# Mutating an antibody against the methyltransferase RsmD

The target is the bacterial 16S rRNA (guanine(966)-N(2))-methyltransferase RsmD: MRIIAGLHRGRRLKVPKNLPVRPTTDRAREALFSILNHKVNFSEVHVLDLYSGTGSIGIEFCSRGCHAVTSVDADHKCVQFVQQTAEELKLPIQTFRSTAQNYLSKCAQPYDLIFADPPYTEGKEEFAKMVQLIQERKLLNPNGWFILEHSEQLSFSHENGFLEERKYGGCVFSFFQLTN

The starting antibody Fv is: VH: QVQLVQSGAEVKKPGSSVKVSCKASGGSFSNSAIGWVRQAPGQGLEWVGSVIPATGITNYARKFQGRVTITADKSSNIAYMELTSLRFEDTAVYYCARLWKTYIVDDDIQISYAIDVWGQGTTVTVSS VL: QSALTQPPSASGSPGQSVTISCTGTYNDVGFKYYISWYQQHAGKVPKLMIFEDKYRASGVPDRFSGSKSGNTASLTVSGLQAEDEADYYCSSNVDPQGALVFGGGTKLTVL

Computed backbone of the complex, before any changes:
């Protein structure tokens, strides 16, 4: 796993082979952060990384100057890896062992950016429930985004708060904001 | 792999003090906590206290408050436990311990601690 | 304050299963914090076996399992082997700052 830009640019992280993860490709991460460069000031956003896996997205945010990242994964080995990496690199990442649904149901504060990369074995209904929960609990700050990574076989353009989608290879990033 | 290496055995008189050191090797102390656990001969494990190296915040078991001081120097990766006004019943093996902290969300937000690394132990004998 | 109660001893024959209990009260809403289990062979340092009630530490055989229901945690050793003869301690934090408490320990004898 490689950090693309910022303070830790070019650093390669050794990922334990026993982690149950599907890593986001370097190309997909580069594309996502190219888009985000035009949408956010990294130093001013509080980020929630759901289904964080190896933490590649949250770690990249930190490397680009983000001071507040919350990393959530249900797998204790992934949580331990992210927590250890954050300690070694002195990154401002707080970790939780939780399902995304439990965390979104219980978290006390909204975020400026929520990212989710759920396993593709989860169905469209589970993704839609996540979007609905974020809307109902108003878990985004003003002008905040929810970003869902999913396969190109799915579409969420009919879901409440959908703004746009961007396709990169076999994956899609769908962007949402709160509705009234 | 992190290992905790403790200072050698001590023989002390009642009323004196002992200071046991614990150094991390093969890594550093976590930002979680460094704890101390003792075991008297033939007895179970007993919590003494801990310190969080990043903040200096301590907790001491009620039994030891007023007699124990636990410190850590994260720059040198050394933690210390000092126990004063020693008594015969303070004769024990004293273990340093690295505490691993996890935030967990179930019905509400909770914190779990576990000792993932133990030092080899330091025997303190209080004898006249 | 919380207290963790374990039976002082347990025994089983090779190949059998043995369950060691750990019962406690903590705060007004029941057993709030997670349990860890430690194994200690005679003359040796303790070793983490189970954390967060049910997860095995690295290198711990899958014949060791943990569970918790209500105010009682359980360590189960299946397929009992001679090397499992040891003292077993449960432990929990009693506050968010990491103050710990230990059970009194259970001596497991393999017959």
């Amino acid at each position: 796993m490689r950090i693309i830009a910022g303070l830790h640019r070019g650093r390669r992280l050794k990922v334990p082979k026993n982690l149950p993860v599907r890593p986001t490709t370097d190309r997909a991460r580069e594309a996502l952060f190219s888009i985000l460069n035009h949408k956010v000031n990294f130093s001013e956003v509080h980020v929630l990384d759901l289904y964080s896996g190896t933490g590649s997205i949250g770690i990249e945010f930190c490397s680009r100057g983000c001071h507040a990242v919350t990393s959530v994964d249900a797998d204790h080995k992934c949580v331990q890896f992210v927590q250890q990496t954050a300690e070694e690199l002195k990154l401002p990442i707080q970790t939780f062992r939780s399902t995304a649904q439990n965390y979104l149901s219980k978290c006390a504060q909204p975020y400026d950016l929520i990212f989710a990369d759920p396993p593709y074995t989860e169905g469209k209904e589970e993704f839609a429930k996540m979007v609905q929960l974020i809307q109902e609990r108003k878990l985004l700050n003003p002008n905040g985004w929810f970003i869902l990574e999913h396969s190109e076989q799915l579409s969420f353009s009919h879901e409440n708060g959908f703004l746009e989608e961007r396709k990169y290879g076999g994956c899609v990033f769908s962007f949402f904001q709160l509705t009234n | 792999q992190v290992q905790l290496v403790q200072s050698g055995a001590e023989v002390k008189k009642p009323g004196s003090s002992v200071k046991v050191s614990c150094k991390a090797s093969g890594g550093s102390f976590s930002n979680s906590a460094i704890g101390w656990v003792r075991q008297a001969p033939g007895q179970g494990l007993e919590w003494v206290g801990s310190v969080i190296p990043a903040t200096g915040i301590t907790n001491y078991a009620r039994k030891f408050q007023g007699r124990v001081t636990i410190t850590a120097d994260k720059s040198s990766n050394i933690a210390y436990m000092e126990l004063t006004s020693l008594r015969f019943e303070d004769t024990a093996v004293y273990y340093c311990a690295r505490l691993w902290k996890t935030y967990i969300v179930d019905d509400d937000i909770q914190i779990s601690y576990a000792i993932d690394v133990w030092g080899q132990g330091t025997t303190v004998t209080v004898s006249s | 304050q919380s207290a963790l109660t374990q039976p002082p001893s347990a025994s089983g024959s090779p190949g059998q299963s043995v369950t060691i209990s750990c019962t406690g009260t903590y705060n007004d809403v029941g057993f709030k914090y997670y349990i860890s289990w430690y194994q200690q062979h005679a003359g040796k340092v303790p070793k983490l076996m189970i954390f967060e009630d049910k997860y095995r530490a690295s290198g711990v055989p899958d014949r060791f399992s943990g569970s918790k229901s209500g105010n009682t945690a359980s360590l189960t050793v299946s397929g009992l082997q001679a090397e499992d003869e040891a003292d077993y301690y449960c432990s929990s934090n009693v506050d968010p700052q990491g103050a710990l408490v230990f059970g009194g320990g259970t001596k497991l004898t393999v017959l």

The site includes His76, Gln80, Gln83, Gln84 and Glu87 in a helical stretch, a strand from Gln94 to Arg97, the loop residue Ser98, and the helical Asn102, Tyr103 and Lys106. Heavy- and light-chain residues carry the prefixes H: and L:, and target residues have none. Numbering is sequential along each chain.

All structures and outcomes here come from computation, not from measurements of binding. Each variant is built on and compared with the reference, the best design so far.

## H:I104Q

H:Ile104, in CDR-H3, packs against Arg97. Can a polar glutamine take its place?

Prediction: The mutation is predicted to destabilize the complex greatly, and no reliable pose emerges. Glutamine may be a poor substitute for a compact hydrocarbon surface against the arginine.

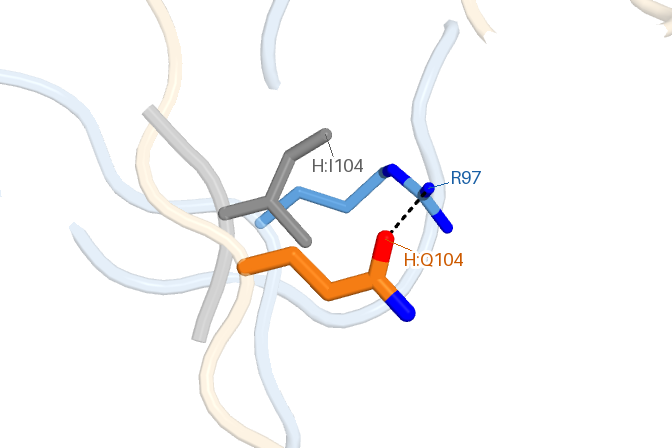
H:I104Q beside Arg97, with the old side chain in gray, the new one in orange and target residues in blue. Here and below, any dashes link polar atoms that lie close in one sampled model; the text counts only contacts that most of the models share.

## H:I104D

What if H:Ile104 becomes aspartate, offering a negative charge to its neighbor Arg97?

Prediction: Predicted binding is sharply reduced, and the antibody cannot be placed with confidence. A salt bridge needs suitable geometry, and the opposite charge apparently does not make up for the isoleucine's packing.

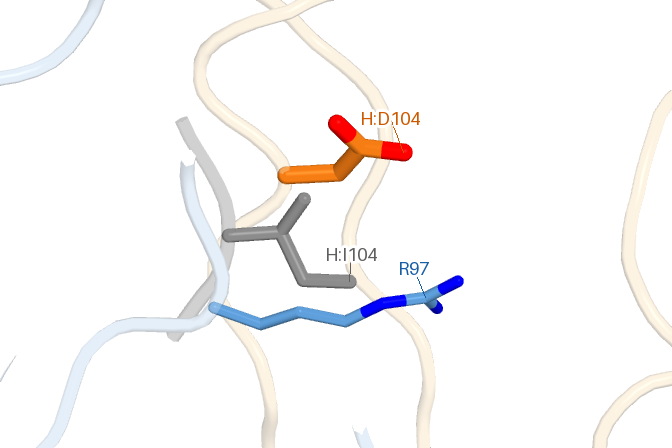
H:I104D with target residue Arg97.

## H:V105T

H:Val105 lies against Phe96, Ser98, Asn102, Tyr103 and Lys106, while its backbone hydrogen-bonds to that of Arg97. How does the similarly shaped threonine fare?

Prediction: It comes out far behind in the prediction, with no dependable pose. Threonine replaces a methyl with a hydroxyl, which is probably costly to desolvate in such an enclosed spot.

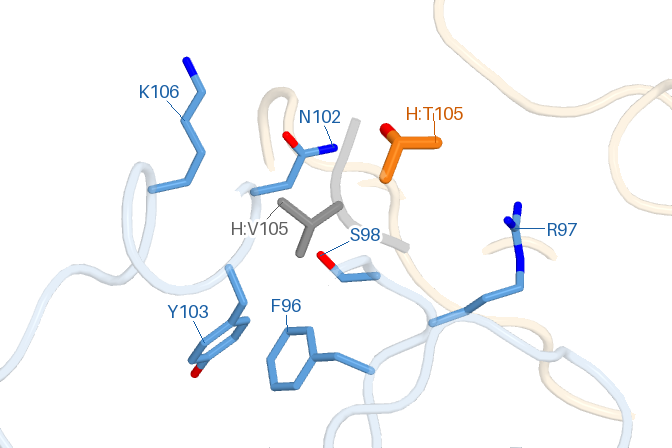
H:V105T laid onto the earlier design's pose, with Phe96, Arg97, Ser98, Asn102, Tyr103 and Lys106.

## H:Y103F/H:I104Y

H:Tyr103 rests on Phe96 and pairs its backbone with Arg97, against which H:Ile104 packs. What follows from removing the hydroxyl at the first position and adding a ring at the second?

Prediction: The pair is predicted to be strongly deleterious, and the binding mode becomes uncertain. The earlier results make H:Ile104 the likelier cause, but the two mutations are not separated.

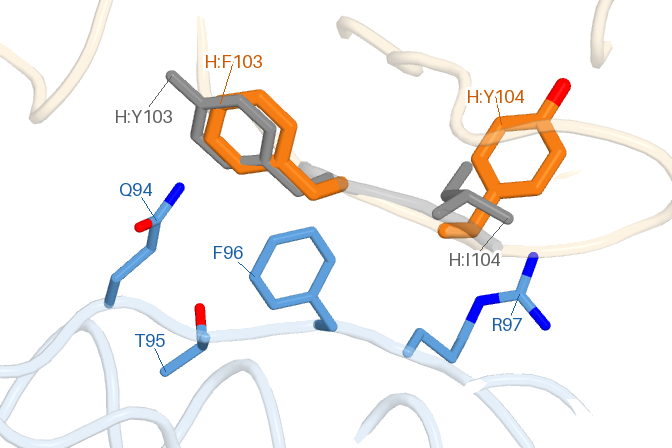
H:Y103F/H:I104Y with Gln94, Thr95, Phe96 and Arg97.

## H:Y103N

What happens when H:Tyr103, lying on Phe96, becomes a small, polar asparagine?

Prediction: The mutation is predicted to stabilize the complex, and this variant becomes the reference. H:Asn103 retains the Phe96 contact and the backbone pairing with Arg97, and adds a hydrogen bond to the Thr95 backbone. A short amide seems well suited to the exposed polar groups along the strand's edge.

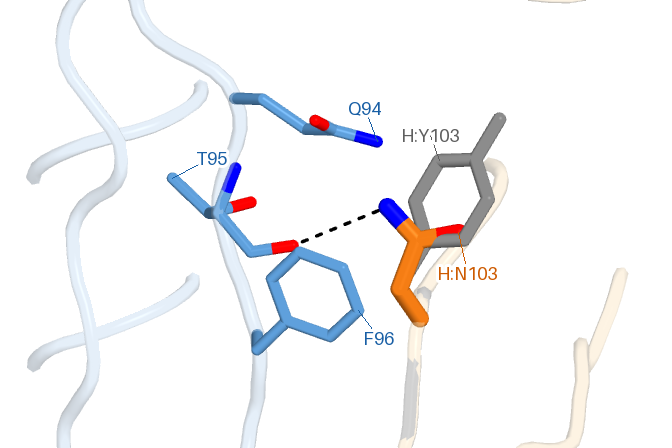
H:Y103N with Gln94, Thr95 and Phe96.

## H:A54G/H:A114Y

Neither H:Ala54 in CDR-H2 nor H:Ala114 in CDR-H3 has a persistent target contact. Does it matter if one shrinks to glycine and the other grows to tyrosine?

Prediction: The predicted effect is positive, and both mutations are carried forward. H:Tyr114 reaches Gln80 with a hydrogen bond, while H:Gly54 still has no lasting contact. The new bond is a plausible explanation, although glycine could contribute through loop conformation.

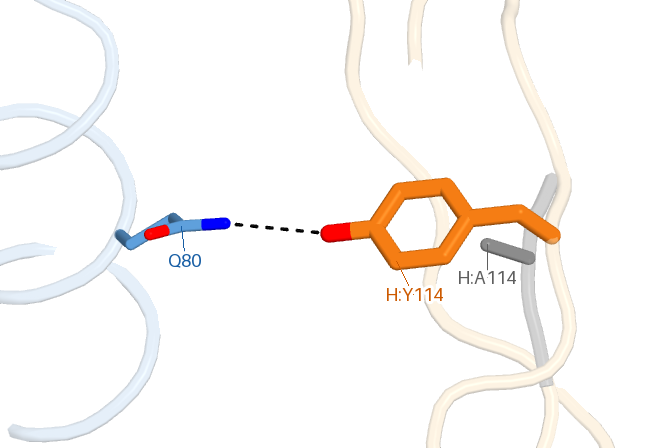
H:A114Y with target residue Gln80.

## H:N103V

H:Asn103 touches Phe96 and hydrogen-bonds to the backbones of Thr95 and Arg97. How does valine, a common strand residue, compare?

Prediction: Valine comes out behind in the prediction. The Phe96 packing and Arg97 pairing survive, and H:Val105 gains a backbone hydrogen bond to Ser98, but the bond to Thr95 disappears. This suggests that the asparagine's advantage lies in its amide, beyond simply being smaller than tyrosine.

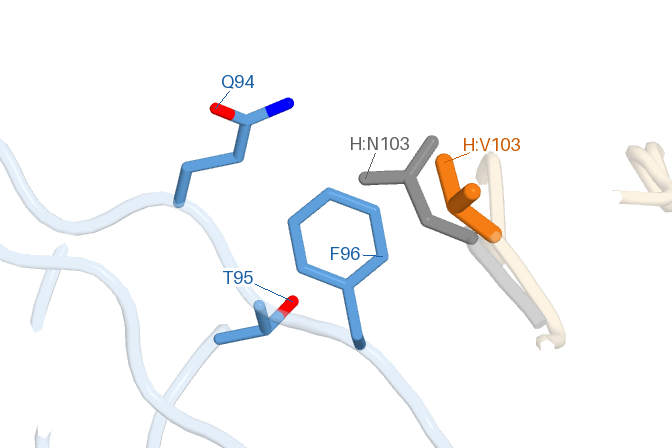
H:N103V with Gln94, Thr95 and Phe96.

## L:Y34D/L:Y55S

L:Tyr34 in CDR-L1 only grazes Arg97, while L:Tyr55 in CDR-L2 packs against His76 and Arg97 and hydrogen-bonds to the latter. Can aspartate and serine stand in for these rings?

Prediction: Predicted binding is greatly reduced, and no trustworthy pose is found. Serine is probably too short to cover His76 and Arg97, though the aspartate may share responsibility.

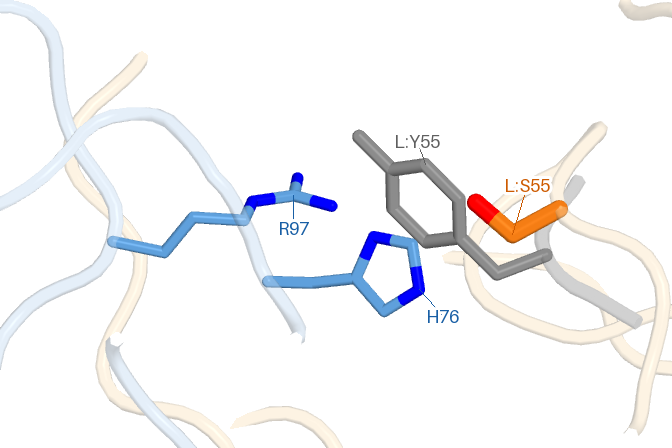
L:Y55S with His76 and Arg97.

## H:S30H/H:D106L

H:Ser30 in CDR-H1 brushes Glu87, and H:Asp106 in CDR-H3 brushes Asn102. What do the larger histidine and leucine do at these margins?

Prediction: The pair is predicted to be deleterious. H:His30 packs against Lys90 and makes a backbone hydrogen bond to Glu87, which also gains bonds from H:Ser32 and the H:Asn31 backbone. H:Leu106 only skims Asn102 and Lys106. The added contacts do not explain the decline.

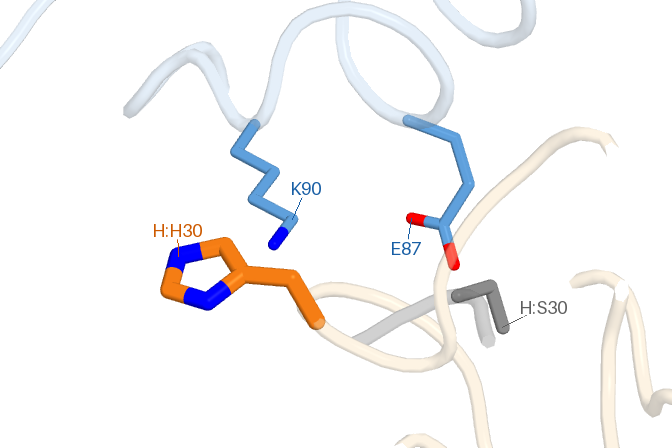
H:S30H with Glu87 and Lys90, the old binder laid onto the new pose.

## H:N103P

H:Asn103 lines the strand from Thr95 to Arg97. What is the effect of a rigid proline here?

Prediction: Proline is predicted to destabilize the complex severely, leaving the pose unresolved. It lacks both a backbone NH and a polar side chain, so it probably disrupts the strand pairing as well as losing the Thr95 bond.

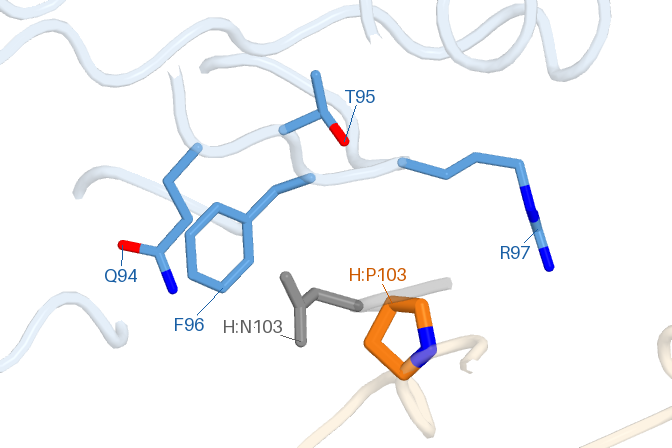
H:N103P laid onto the earlier design's pose, with Gln94, Thr95, Phe96 and Arg97.

## H:T102D/L:E52P

H:Thr102 in CDR-H3 lightly touches Val79 and Arg97, and L:Glu52 in CDR-L2 forms a salt bridge with Arg97. Can the negative charge move to the heavy chain, with proline taking the glutamate's place?

Prediction: The predicted effect is strongly negative, with no credible pose. Losing the salt bridge is a likely cause, but proline could also distort CDR-L2, and aspartate may sit poorly near Val79.

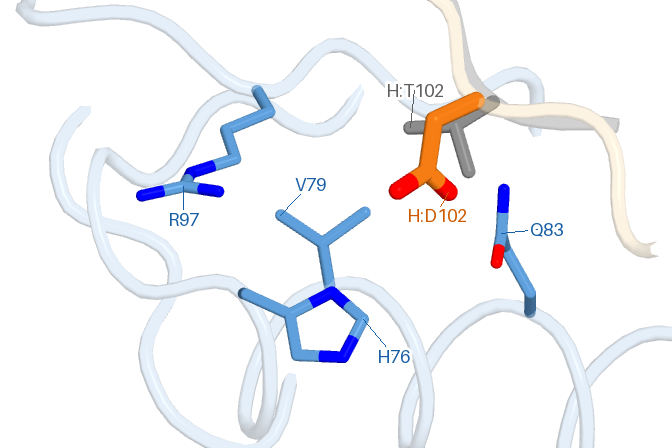
H:T102D with His76, Val79, Gln83 and Arg97.

## H:I104L

Leucine matches H:Ile104 in size and hydrophobicity. Are the two interchangeable against Arg97?

Prediction: The variant falls far behind in the prediction. H:Leu104 still packs against Arg97, so the contacts offer no explanation. Every replacement tried here lacks isoleucine's branch at the beta carbon, which may hold the loop in a strand-like shape.

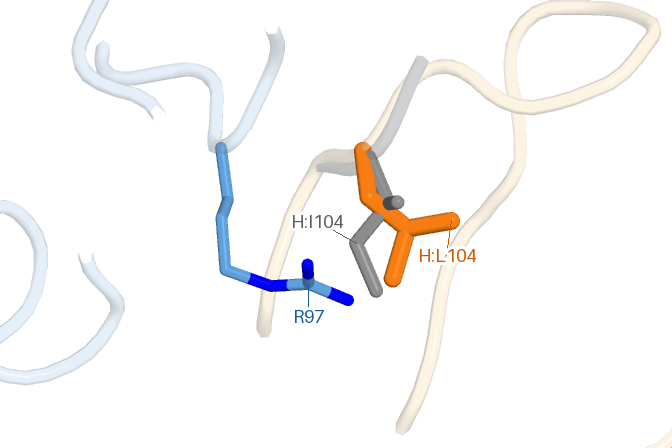
H:I104L with target residue Arg97.

## H:S32R/L:Y55F

H:Ser32 in CDR-H1 makes glancing contact with Gln83 and Glu87. L:Tyr55 covers His76 and Arg97, hydrogen-bonding to the arginine. What comes of lengthening the serine to arginine while removing the tyrosine's hydroxyl?

Prediction: Predicted binding is improved, and this variant is the new reference. H:Arg32 packs against Glu87, forms a salt bridge with it and hydrogen-bonds to Gln84, while H:Trp100 regains its starting contact with Gln80. L:Phe55 loses the hydrogen bond but keeps its packing. The charge pair plausibly helps, though neither mutation is tested alone.

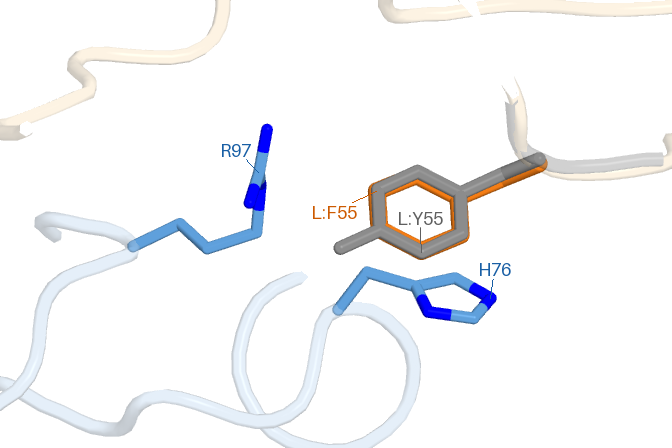
L:Y55F with His76 and Arg97.

## H:S30R/L:F51M

H:Ser30 sits at the fringe of Glu87, and the framework residue L:Phe51 now packs against His76 and Gln80. How do arginine and a flexible methionine perform?

Prediction: The pair is predicted to be roughly neutral, and the reference stays. H:Arg30 lies against Lys90, bringing like charges together, and L:Met51 contacts His76 and Gln80 only lightly. Neither looks favorable, so the contacts leave the lack of change unexplained.

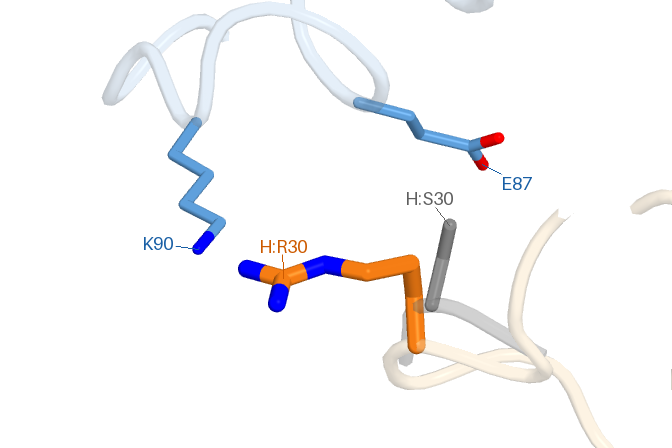
H:S30R with Glu87 and Lys90.

## H:S30T/L:F51W

What if H:Ser30, near Glu87, gains a methyl group while L:Phe51, against His76 and Gln80, grows into tryptophan?

Prediction: A large negative effect is predicted. H:Thr30 packs against Glu87, but L:Trp51 retains only His76, and H:Ile104 loses its packing against Arg97. The bulkier ring may displace the neighboring CDR-H3, although a role for threonine cannot be excluded.

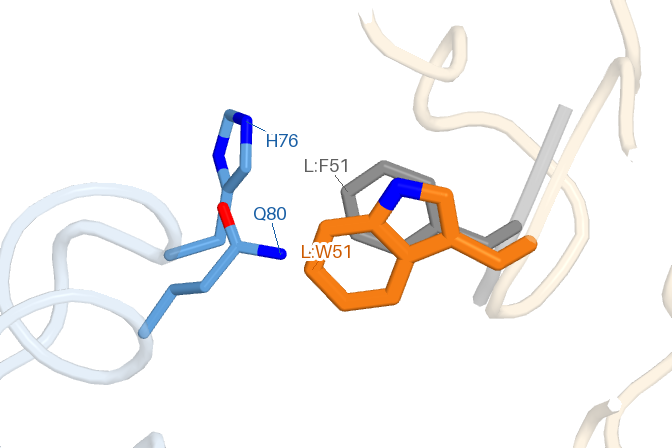
L:F51W with His76 and Gln80.

## H:R32Y

H:Arg32 engages Glu87 through packing and a salt bridge, and Gln84 through a hydrogen bond. Can tyrosine serve the same helix?

Prediction: Predicted binding is reduced. H:Tyr32 instead packs against and hydrogen-bonds to Gln83, and the H:Asn31 backbone bonds to Glu87. These neutral contacts apparently do not compensate for the arginine's salt bridge and its bond to Gln84.

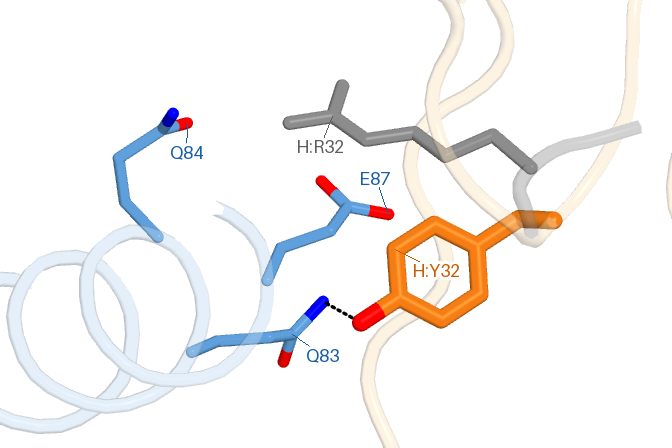
H:R32Y with Gln83, Gln84 and Glu87.

## The final design and what the target favors

The best design carries H:S32R/H:A54G/H:Y103N/H:A114Y/L:Y55F and comes out far ahead of the start in the prediction, with a confidently modelled interface.

Its sequence is: VH: QVQLVQSGAEVKKPGSSVKVSCKASGGSFSNRAIGWVRQAPGQGLEWVGSVIPGTGITNYARKFQGRVTITADKSSNIAYMELTSLRFEDTAVYYCARLWKTNIVDDDIQISYYIDVWGQGTTVTVSS VL: QSALTQPPSASGSPGQSVTISCTGTYNDVGFKYYISWYQQHAGKVPKLMIFEDKFRASGVPDRFSGSKSGNTASLTVSGLQAEDEADYYCSSNVDPQGALVFGGGTKLTVL

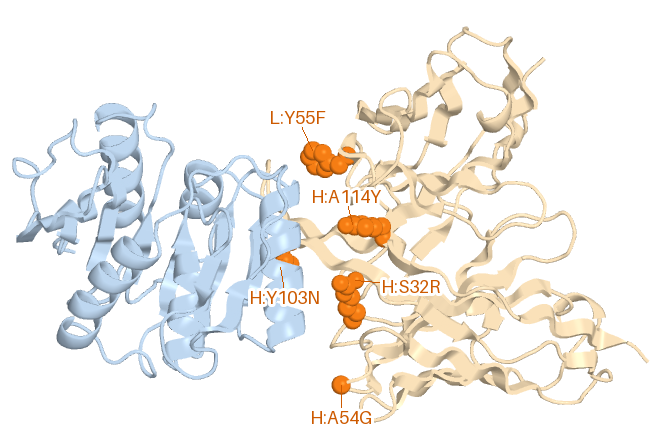
The final complex, with the target in pale blue, the binder in pale orange and the side chains that differ from the start as orange spheres.

The predictions favor a CDR-H3 that pairs with the target's strand. H:Asn103 supplies a short amide for the Thr95 backbone, H:Ile104 a beta-branched hydrocarbon against Arg97, and H:Val105 a small nonpolar group among Phe96, Ser98, Asn102 and Lys106. Further along the loop, H:Ile109 and the H:Asp107 backbone meet Lys106.

Along the helical stretch, the favored design offers a long, positive H:Arg32 to Gln84 and Glu87, the broad ring of H:Trp100 to Gln80, Gln83 and Gln84, and a hydrogen bond from H:Tyr114 to Gln80. The light chain contributes the acidic L:Glu52 for Arg97 and the rings of L:Phe51 and L:Phe55 around His76. The hydroxyl of the original L:Tyr55 appears dispensable.

The predictions argue against replacing H:Ile104, even with leucine, adding a hydroxyl at H:Val105, putting valine or proline at H:Asn103, or swapping H:Arg32 for tyrosine. With less certainty, because these mutations come in pairs, they also disfavor removing the charge of L:Glu52, losing the ring of L:Phe55 and enlarging L:Phe51.